Q: What surface does this nanobody cover on its target, a Hedgehog/Intein (Hint) domain-containing protein from Paracoccus?

The target sequence is: MPCFTAGVRLLTAKGQRPVEKIAVGDLVETADNGLQPVRWVGSRTLDAVDLAAAPELRPIRIARGALGDGLPKRDIMVSPQHRMLVRSAIAQRMFGADEVLVAAKHLVGLAGVSVADDVTEVTYLHLLFDRHEVVFAEGARSETLYVGAEALRSVGEAARAEILALFPQLAQGADTAGARMFLTGRQGRDLAAQHAGVALQ

The starting nanobody is: QVQLVESGGGLVQPRGSLRLSCAASGFTSNIFRMSWYRQAPGKEREMVSTIFIIEDIINYSDSVKGRFTISRDNAKNTVYLHMNSLKPEDTAVYYCNARLDSDSPWGQGTQVTVSS

The two are predicted to dock like this:
């Protein structure tokens, strides 16, 4: 489930704002569609007991500059399944697309990208828009929650009812387009390995 | 108000089996984790097994791996702990715990006693 951690700042109409302070209706800058209103916000806090019981839910730390061009401008943490946009000539050769979305856990092969084993509590937040968007997290391009089966599966009954009121087509199994090509786990790890010593972007 | 009700505890012989149940009711937000803990006299409460509902991630403590199985019934909001090959050291009060957005309620506990 693609989530930012509390404290990560997104570019909005009002400048950089911590993701936990972004509300439904707030305008967030997107790479493809300008300012877009947030339609839904979900959050979940995992404590030390949760993280010990499910180590695979520990956040991925992406150090300042780890994604190239000095980005992100500060360390960020995201959920393991959260896709970061990677732009690369190597990705063009390997997959036929120079911009791809890669789950953060599959970027751990890059310098400055690691599992945050030192975290004892984390608050995950996800934002839903009318479509799958790319937003700017500490300047790094990053996905939002993908509208579809993943969104419905990642929320409880009350939140599911709210999302279905906003997007009734999801009750009929309608798919939405991803903002970019999604890499598989193998593709993402292969891309990260090819970028050993070669900057992204 | 969230309520967790454990059942299925009792007295059992070594190498015997029990099935514990924990029924959840009265919740208005999502339950994303259900766990079994146990506390023996004079000891700290320890995790036995955990299930993350959305991710379907299951974990067991080393002391119960291969002997205990956690499962759930989605339709009934109930989790089970199937306990096999019971040992005297499994004697404890077994507690159910749920994790919601801002709350982590506990059940009242059910006693499991494995006779020596």
């Amino acid at each position: 489930m693609p989530c930012f951690t509390a404290g990560v700042r997104l570019l909005t109409a009002k400048g950089q704002r911590p993701v936990e302070k972004i509300a439904v209706g707030d305008l967030v800058e997107t790479a493809d569609n300008g300012l877009q209103p947030v339609r839904w916000v979900g959050s979940r806090t995992l404590d030390a007991v949760d993280l010990a019981a499910a180590p695979e839910l520990r956040p991925i730390r992406i150090a300042r500059g780890a994604l190239g061009d000095g980005l992100p401008k500060r360390d960020i943490m995201v959920s393991p399944q959260h896709r970061m946009l990677v732009r690369s000539a190597i990705a063009q050769r390997m997959f036929g697309a120079d911009e791809v979305l890669v789950a953060a856990k599959h970027l751990v092969g890059l310098a400055g990208v690691s599992v945050a084993d030192d975290v004892t509590e984390v608050t995950y937040l996800h934002l839903l828009f009318d479509r799958h968007e790319v937003v700017f997290a500490e300047g790094a391009r990053s996905e939002t929650l993908y509208v579809g089966a993943e969104a419905l599966r990642s929320v409880g009954e009350a939140a599911r009812a709210e999302i279905l009121a906003l997007f009734p087509q999801l009750a009929q199994g309608a798919d939405t387009a991803g903002a970019r090509m999604f890499l598989t786990g193998r593709q993402g790890r292969d891309l990260a390995a090819q970028h050993a010593g070669v900057a992204l972007q | 108000q969230v309520q967790l009700v454990e059942s299925g505890g009792g007295l059992v012989q070594p190498r015997g089996s029990l099935r514990l149940s924990c029924a959840a009711s009265g919740f208005t937000s999502n339950i994303f984790r259900m766990s079994w803990y146990r506390q023996a006299p004079g000891k700290e409460r320890e995790m036995v097994s955990t299930i993350f509902i959305i991710e379907d991630i299951i974990n067991y403590s080393d002391s119960v791996k291969g002997r205990f199985t956690i499962s759930r019934d989605n339709a009934k909001n109930t989790v089970y702990l199937h306990m096999n090959s019971l040992k005297p050291e499994d004697t404890a009060v077994y507690y159910c715990n749920a994790r919601l957005d801002s709350d982590s309620p506990w059940g009242q506990g059910t006693q499991v006693t494995v006779s020596s």

A: It covers two stretches of the target: a strand and helix from Ser43 to Leu57, and a loop between helices around Ser154 to Ala159. Numbering runs sequentially along each chain, without an antibody scheme. All structures and outcomes here are model predictions, untested by experiment.

Q: Each step alters the parent sequence, the best design so far. What does p.Ile57Tyr/p.Arg99Ser do?

A: It ranks worse. In the parent, CDR2's Ile57 rests against target Ala54, Glu56 and Leu57, while CDR3's Arg99 forms a salt bridge with target Asp50 and a hydrogen bond to the Thr45 backbone. The variant cannot be placed reliably, and either change could be responsible.

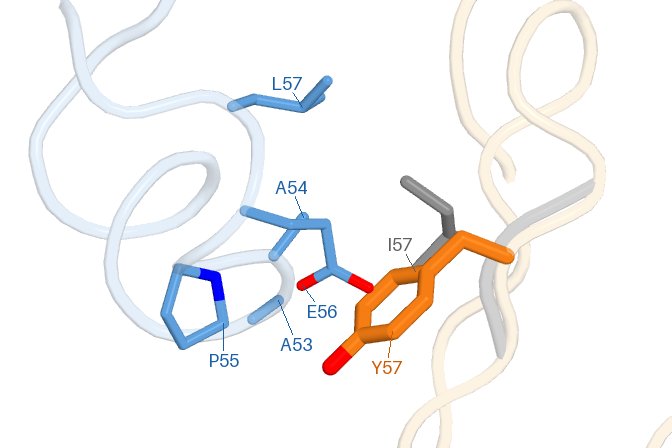
The p.Ile57Tyr change is overlaid on the parent's pose near target Ala54, Glu56 and Leu57, with the old side chain gray, the new orange and target residues blue. Only one of the repeated predictions is pictured each time, with dashes for its possible hydrogen bonds; only those that persist from model to model count as bonds in the text.

Q: What about p.Asn30Thr, in CDR1?

A: The ranking is about level, so the parent stays. Asn30 touches target Gly156 and hydrogen-bonds to the Glu157 backbone, whereas threonine only grazes Gly156, Ala158 and Ala159. That bond apparently contributes little on its own.

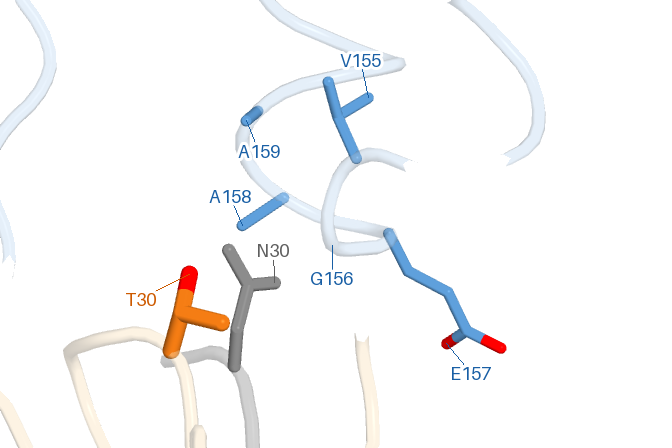
The p.Asn30Thr change is shown beside target Gly156 to Ala159.

Q: And p.Phe32Leu, in the same loop?

A: Computed binding goes down. Phe32 lies against target Arg44 and Leu46, and with leucine the binder's position becomes uncertain. A flat aromatic ring may suit the arginine's face better than a branched chain does.

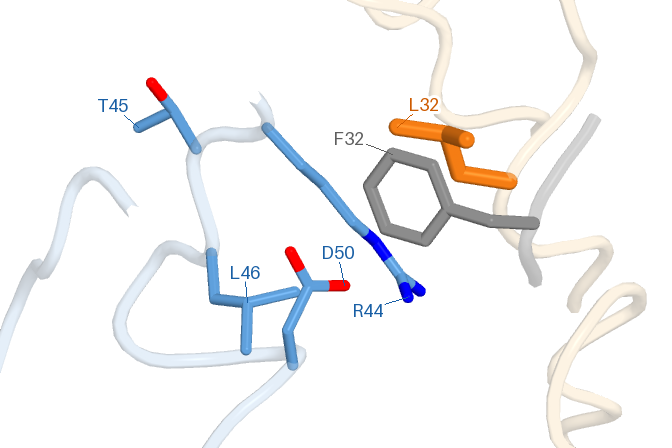
The p.Phe32Leu change is shown with target Arg44 and Leu46.

Q: How does p.Asn30Ser/p.Phe32Arg fare?

A: It comes out behind in the prediction, with no dependable binding geometry. Serine shortens the side chain by target Gly156, and arginine replaces the ring with a positive charge near target Arg44. Repulsion is plausible, though neither change is isolated.

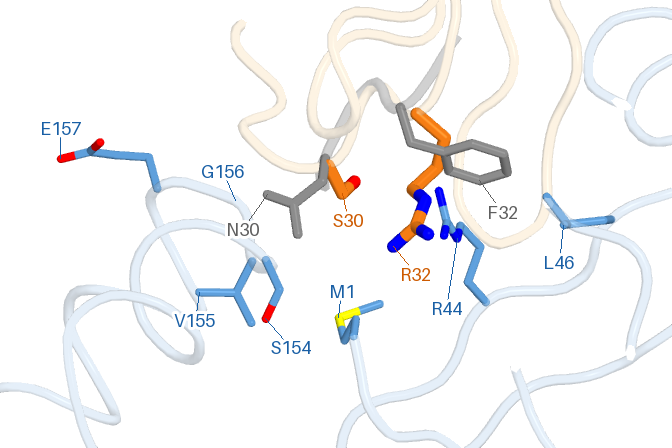
The p.Asn30Ser/p.Phe32Arg changes are overlaid on the parent's pose near target Arg44, Leu46, Gly156 and Glu157.

Q: What happens with p.Phe32Glu/p.Ile57Trp?

A: This ranks lower, and the arrangement of the complex is uncertain. Glutamate could in principle pair with target Arg44, but it removes the ring, while tryptophan adds bulk by target Ala54, Glu56 and Leu57. Their effects cannot be separated.

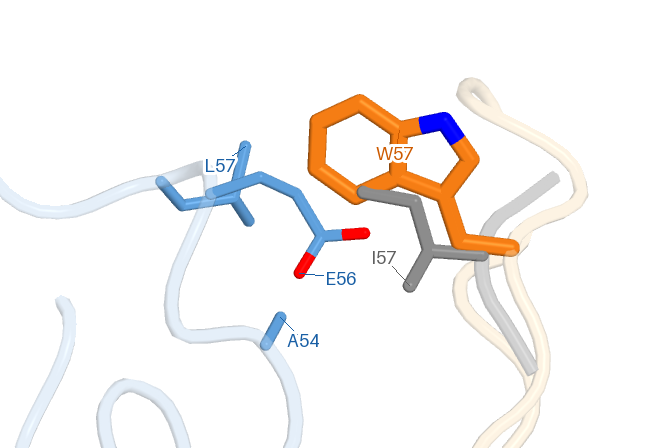
The p.Ile57Trp change is overlaid on the parent's pose beside target Ala54, Glu56 and Leu57.

Q: What does p.Asn30Asp give?

A: It ranks better and becomes the parent sequence. Where asparagine bonded to the backbone of target Glu157, aspartate reaches those of Glu157, Ala158 and Ala159, and touches Gly156 and Ala158. These residues begin a helix, whose exposed NH groups probably welcome a negative charge. The gain comes despite binder Phe32 losing contact with target Leu46.

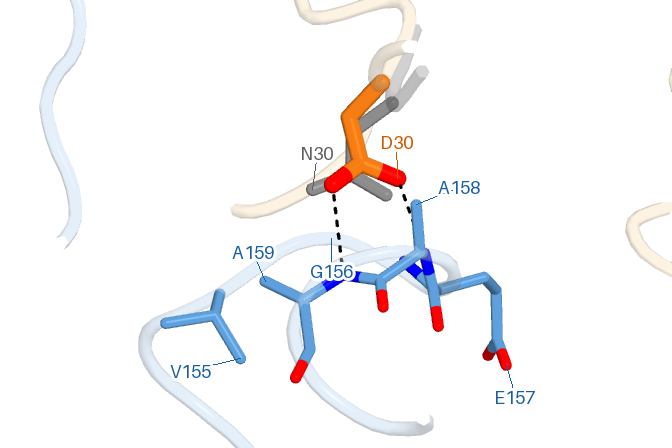
The p.Asn30Asp change is shown with target Gly156, Glu157, Ala158 and Ala159.

Q: And p.Arg99Lys?

A: Computed binding goes up sharply, and the change is carried forward. Lysine keeps arginine's bond to the target's Thr45 backbone and its salt bridge with Asp50, and adds a bridge to Asp47. Its compact charged tip seems to fit better among these three partners.

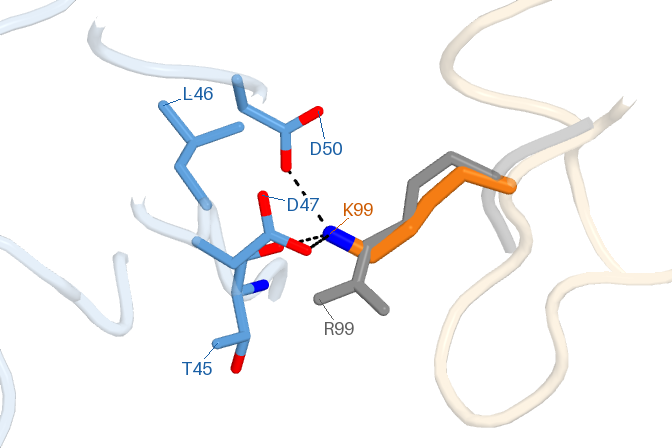
The p.Arg99Lys change is shown with target Thr45, Asp47 and Asp50.

Q: In CDR2, what comes of p.Glu55Thr?

A: The design ranks far worse. Glu55 forms a salt bridge with target Arg44 and leans on target Leu57. The threonine variant has no trustworthy placement, perhaps because this residue offers neither the charge nor the reach.

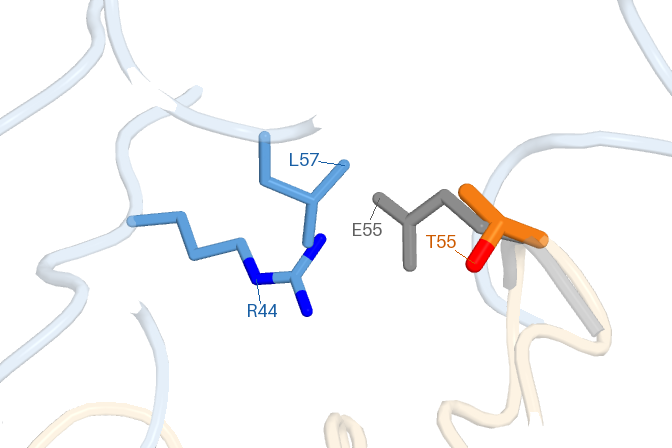
The p.Glu55Thr change is overlaid on the parent's pose near target Arg44 and Leu57.

Q: How about p.Phe52Tyr?

A: It comes out far behind in the prediction. Phe52, in CDR2, sits against target Asp50, Ala53, Ala54 and Leu57. Tyrosine keeps the first two and even hydrogen-bonds to Asp50, so an extra bond need not help. Its hydroxyl may fit poorly in a site suited to a nonpolar group.

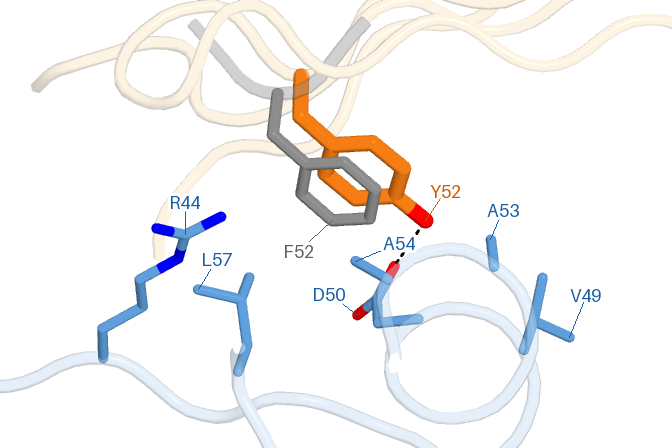
The p.Phe52Tyr change is shown with target Asp50, Ala53, Ala54 and Leu57.

Q: What does p.Glu55Leu do?

A: Computed binding goes down steeply, and the binder's location is unresolved. Leucine might suit target Leu57, but it cannot form a salt bridge with Arg44. Together with the threonine result, this suggests that the charge matters.

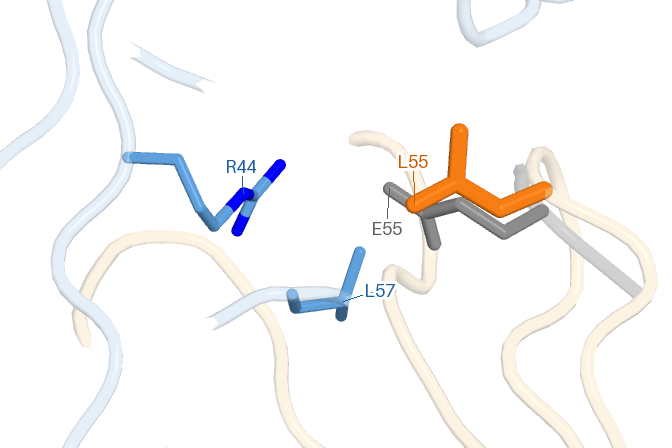
The p.Glu55Leu change is shown near target Arg44 and Leu57.

Q: In CDR3, what about p.Asp101Asn/p.Asp103Gly?

A: The pair ranks higher, and both changes join the parent sequence. Asp101 only brushed target Ser43, while asparagine hydrogen-bonds to its backbone. Binder position 103 has no lasting target contact before or after. The new bond may help, as may shedding two negative charges near an acidic patch, but neither change can take sole credit.

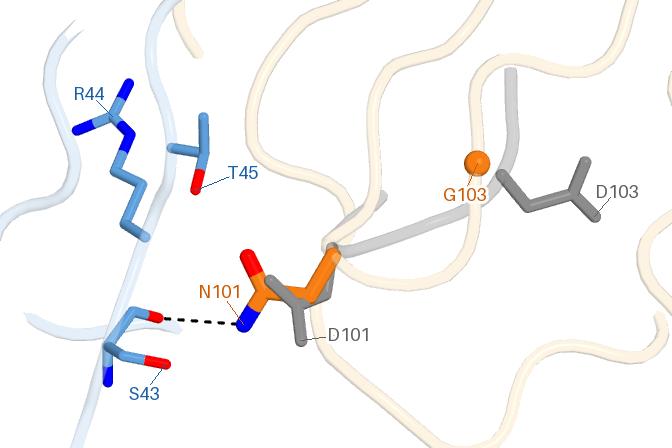
The p.Asp101Asn/p.Asp103Gly changes are shown with target Ser43, Arg44 and Thr45.

Q: And p.Phe52Gly/p.Glu55Asp?

A: That ranks far lower. Glycine gives up the ring's contacts, and aspartate, charged like glutamate but shorter, hardly reaches target Arg44 or Leu57. Binder Ile57 also loses target Glu56 and Leu57, and binder Asn59 loses its bond to the Ala53 backbone. CDR1's Arg33 gains target Asp47 and Val49, apparently too little to offset a loosened CDR2.

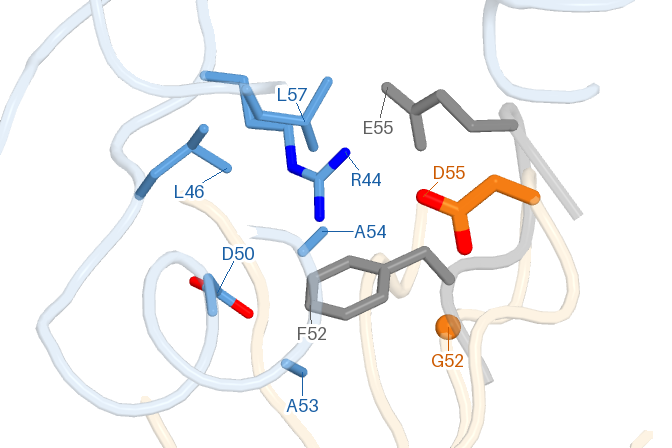
The p.Phe52Gly/p.Glu55Asp changes are shown with target Arg44, Asp50, Ala53, Ala54 and Leu57.

Q: Where does p.Phe52Arg/p.Ile57His land?

A: It lands far behind in the prediction. Arginine trades the ring's packing for a salt bridge with target Asp50, and histidine retains only target Ala54 from isoleucine's contacts. Binder Arg33 again picks up Asp47 and Val49. The added charge pairs seem a poor substitute for nonpolar cover over the helix.

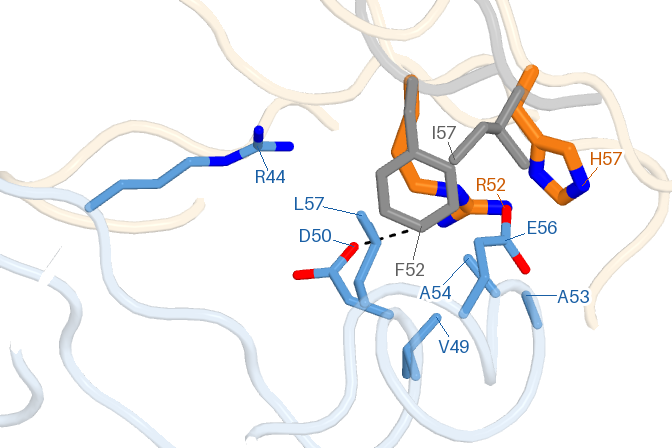
The p.Phe52Arg/p.Ile57His changes are shown with target Asp50, Ala53, Ala54, Glu56 and Leu57.

Q: What is the effect of p.Ile57Asn?

A: It ranks worse. Asparagine hydrogen-bonds to target Glu56 but gives up isoleucine's packing against Ala54, Glu56 and Leu57. Elsewhere, binder Arg33 gains a bridge to target Asp47, and binder Asn101 a bond to the Thr45 backbone. In this parent, the lost packing seems to outweigh those additions.

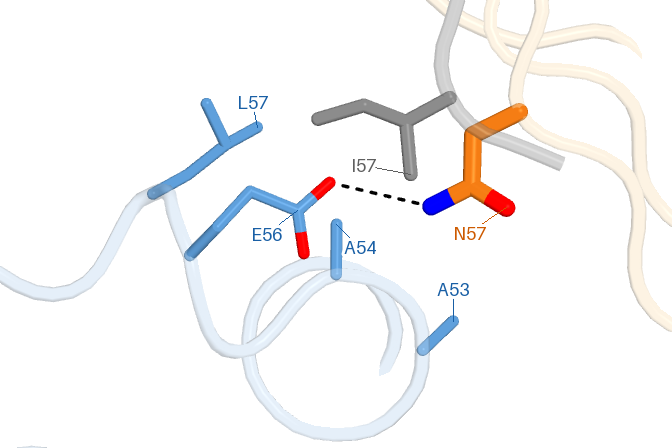
The p.Ile57Asn change is shown with target Ala54, Glu56 and Leu57.

Q: How does p.Asp30Met/p.Lys99Ala turn out?

A: Computed binding goes down a long way. Methionine touches target Ser154 and Val155 instead of bonding to the helix backbone, and alanine loses lysine's links to Thr45, Asp47 and Asp50. The binder shifts, its Phe32 regaining target Leu46 and its Ile54 leaving Val155 and Gly156. Two likely anchors go at once, so their shares are unknown.

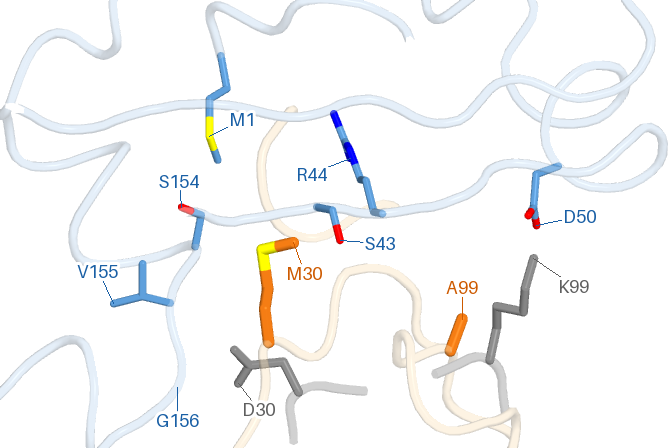
The p.Asp30Met/p.Lys99Ala changes are shown with target Asp50, Ser154, Val155 and Gly156.

Q: And p.Phe52Leu/p.Ile57Asn?

A: This comes out ahead in the prediction, and both changes are kept. Leucine holds target Asp50 and Ala53, releasing Ala54 and Leu57. Asparagine touches Ala53 and Ala54 and hydrogen-bonds to Glu56 and the Ala53 backbone, a bond that binder Asn59 loses. Binder Arg33 gains target Asp47 and Val49, and binder Thr50 also meets Val49.

Asparagine alone ranked lower, so the smaller leucine may let it settle closer to the helix, although leucine is never assessed alone. Leucine also sheds the same contacts as tyrosine did, so that loss by itself is unlikely to explain tyrosine's result.

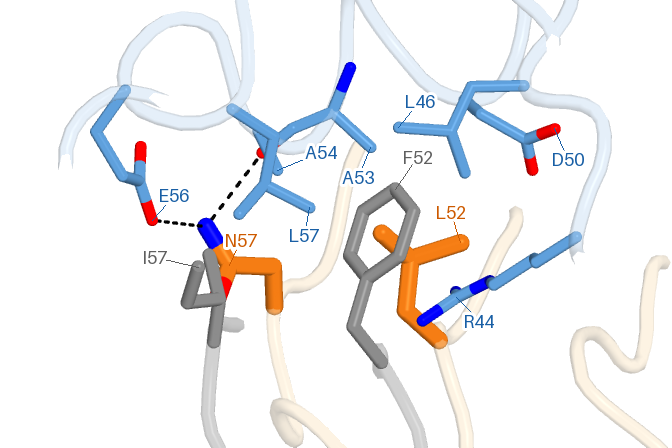
The p.Phe52Leu/p.Ile57Asn changes are shown with target Asp50, Ala53, Ala54, Glu56 and Leu57.

Q: What follows from p.Asp30Asn/p.Asn57Ile?

A: The design ranks lower. Isoleucine only skims target Ala53, Ala54 and Glu56, without asparagine's hydrogen bonds. Binder Arg33, Thr50 and Ile54 lose packing against target Asp50, Val49 and Val155, respectively. Asn30 still bonds to the Glu157 to Ala159 backbone and adds Val155, so any advantage of aspartate probably lies in its charge. Either reversal could contribute.

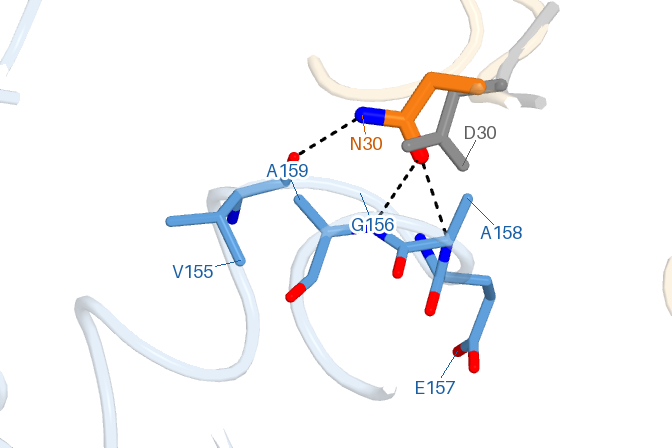
The p.Asp30Asn change is shown beside target Val155 to Ala159.

Q: What about p.Arg33Leu?

A: It ranks far worse. Binder Arg33 forms salt bridges with target Asp47 and Asp50 and lies against Val49 and Asp50. With leucine, no convincing complex emerges, suggesting that this acidic patch needs the positive charge.

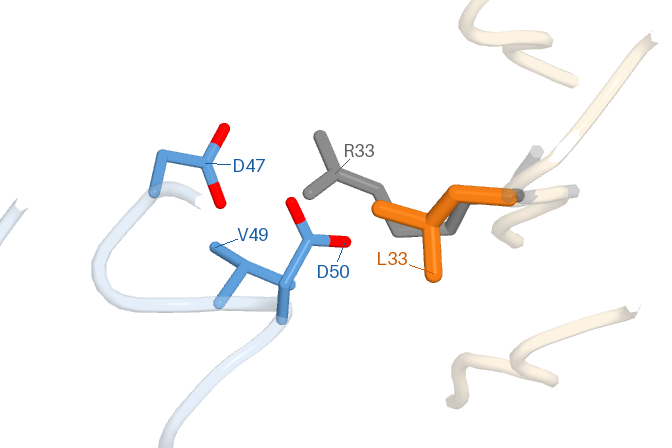
The p.Arg33Leu change is overlaid on the parent's pose near target Asp47, Val49 and Asp50.

Q: Which design is best overall?

A: The one carrying p.Asn30Asp/p.Phe52Leu/p.Ile57Asn/p.Arg99Lys/p.Asp101Asn/p.Asp103Gly. It ranks far better than the start, and its interface is predicted with confidence.

Its sequence is: QVQLVESGGGLVQPRGSLRLSCAASGFTSDIFRMSWYRQAPGKEREMVSTILIIEDNINYSDSVKGRFTISRDNAKNTVYLHMNSLKPEDTAVYYCNAKLNSGSPWGQGTQVTVSS

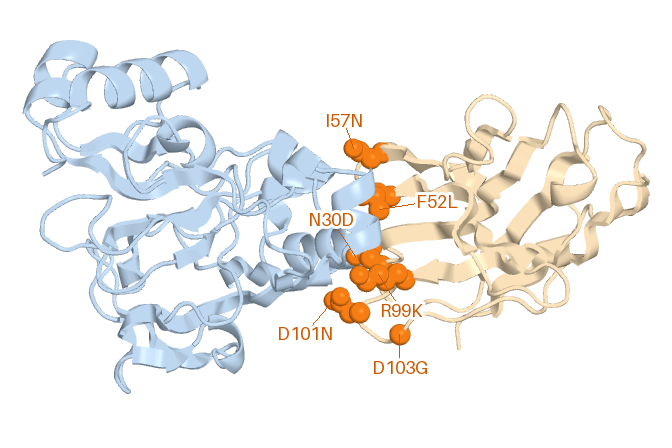
The whole final complex is shown with the target pale blue, the binder pale orange and side chains that differ from the start as orange spheres.

Q: What does this target want from a binder?

A: The predictions favor well-placed charges. Binder Arg33 and Lys99 meet target Asp47 and Asp50, with lysine much preferred to arginine at 99. Binder Glu55 reaches target Arg44, which also lies against the ring of binder Phe32, and binder Asp30 caps the helix beginning at target Glu157.

Along the helix bearing target Ala53, they favor a nonpolar residue at binder position 52, best as leucine paired with a hydrogen-bonding Asn57. Binder Ile54 covers target Ser154 to Gly156, though no step varies it. In CDR3, Asn101 bonds to the target's Ser43 backbone and is favored together with Gly103.

They argue against removing the charge at binder positions 33 or 55, replacing the ring at 32, or putting tyrosine at 52. Glycine or arginine at 52 and aromatic residues at 57 also fare poorly, though only in combinations. An added hydrogen bond or salt bridge does not guarantee better predicted binding, and a change that ranks lower alone can belong to a pair that ranks higher.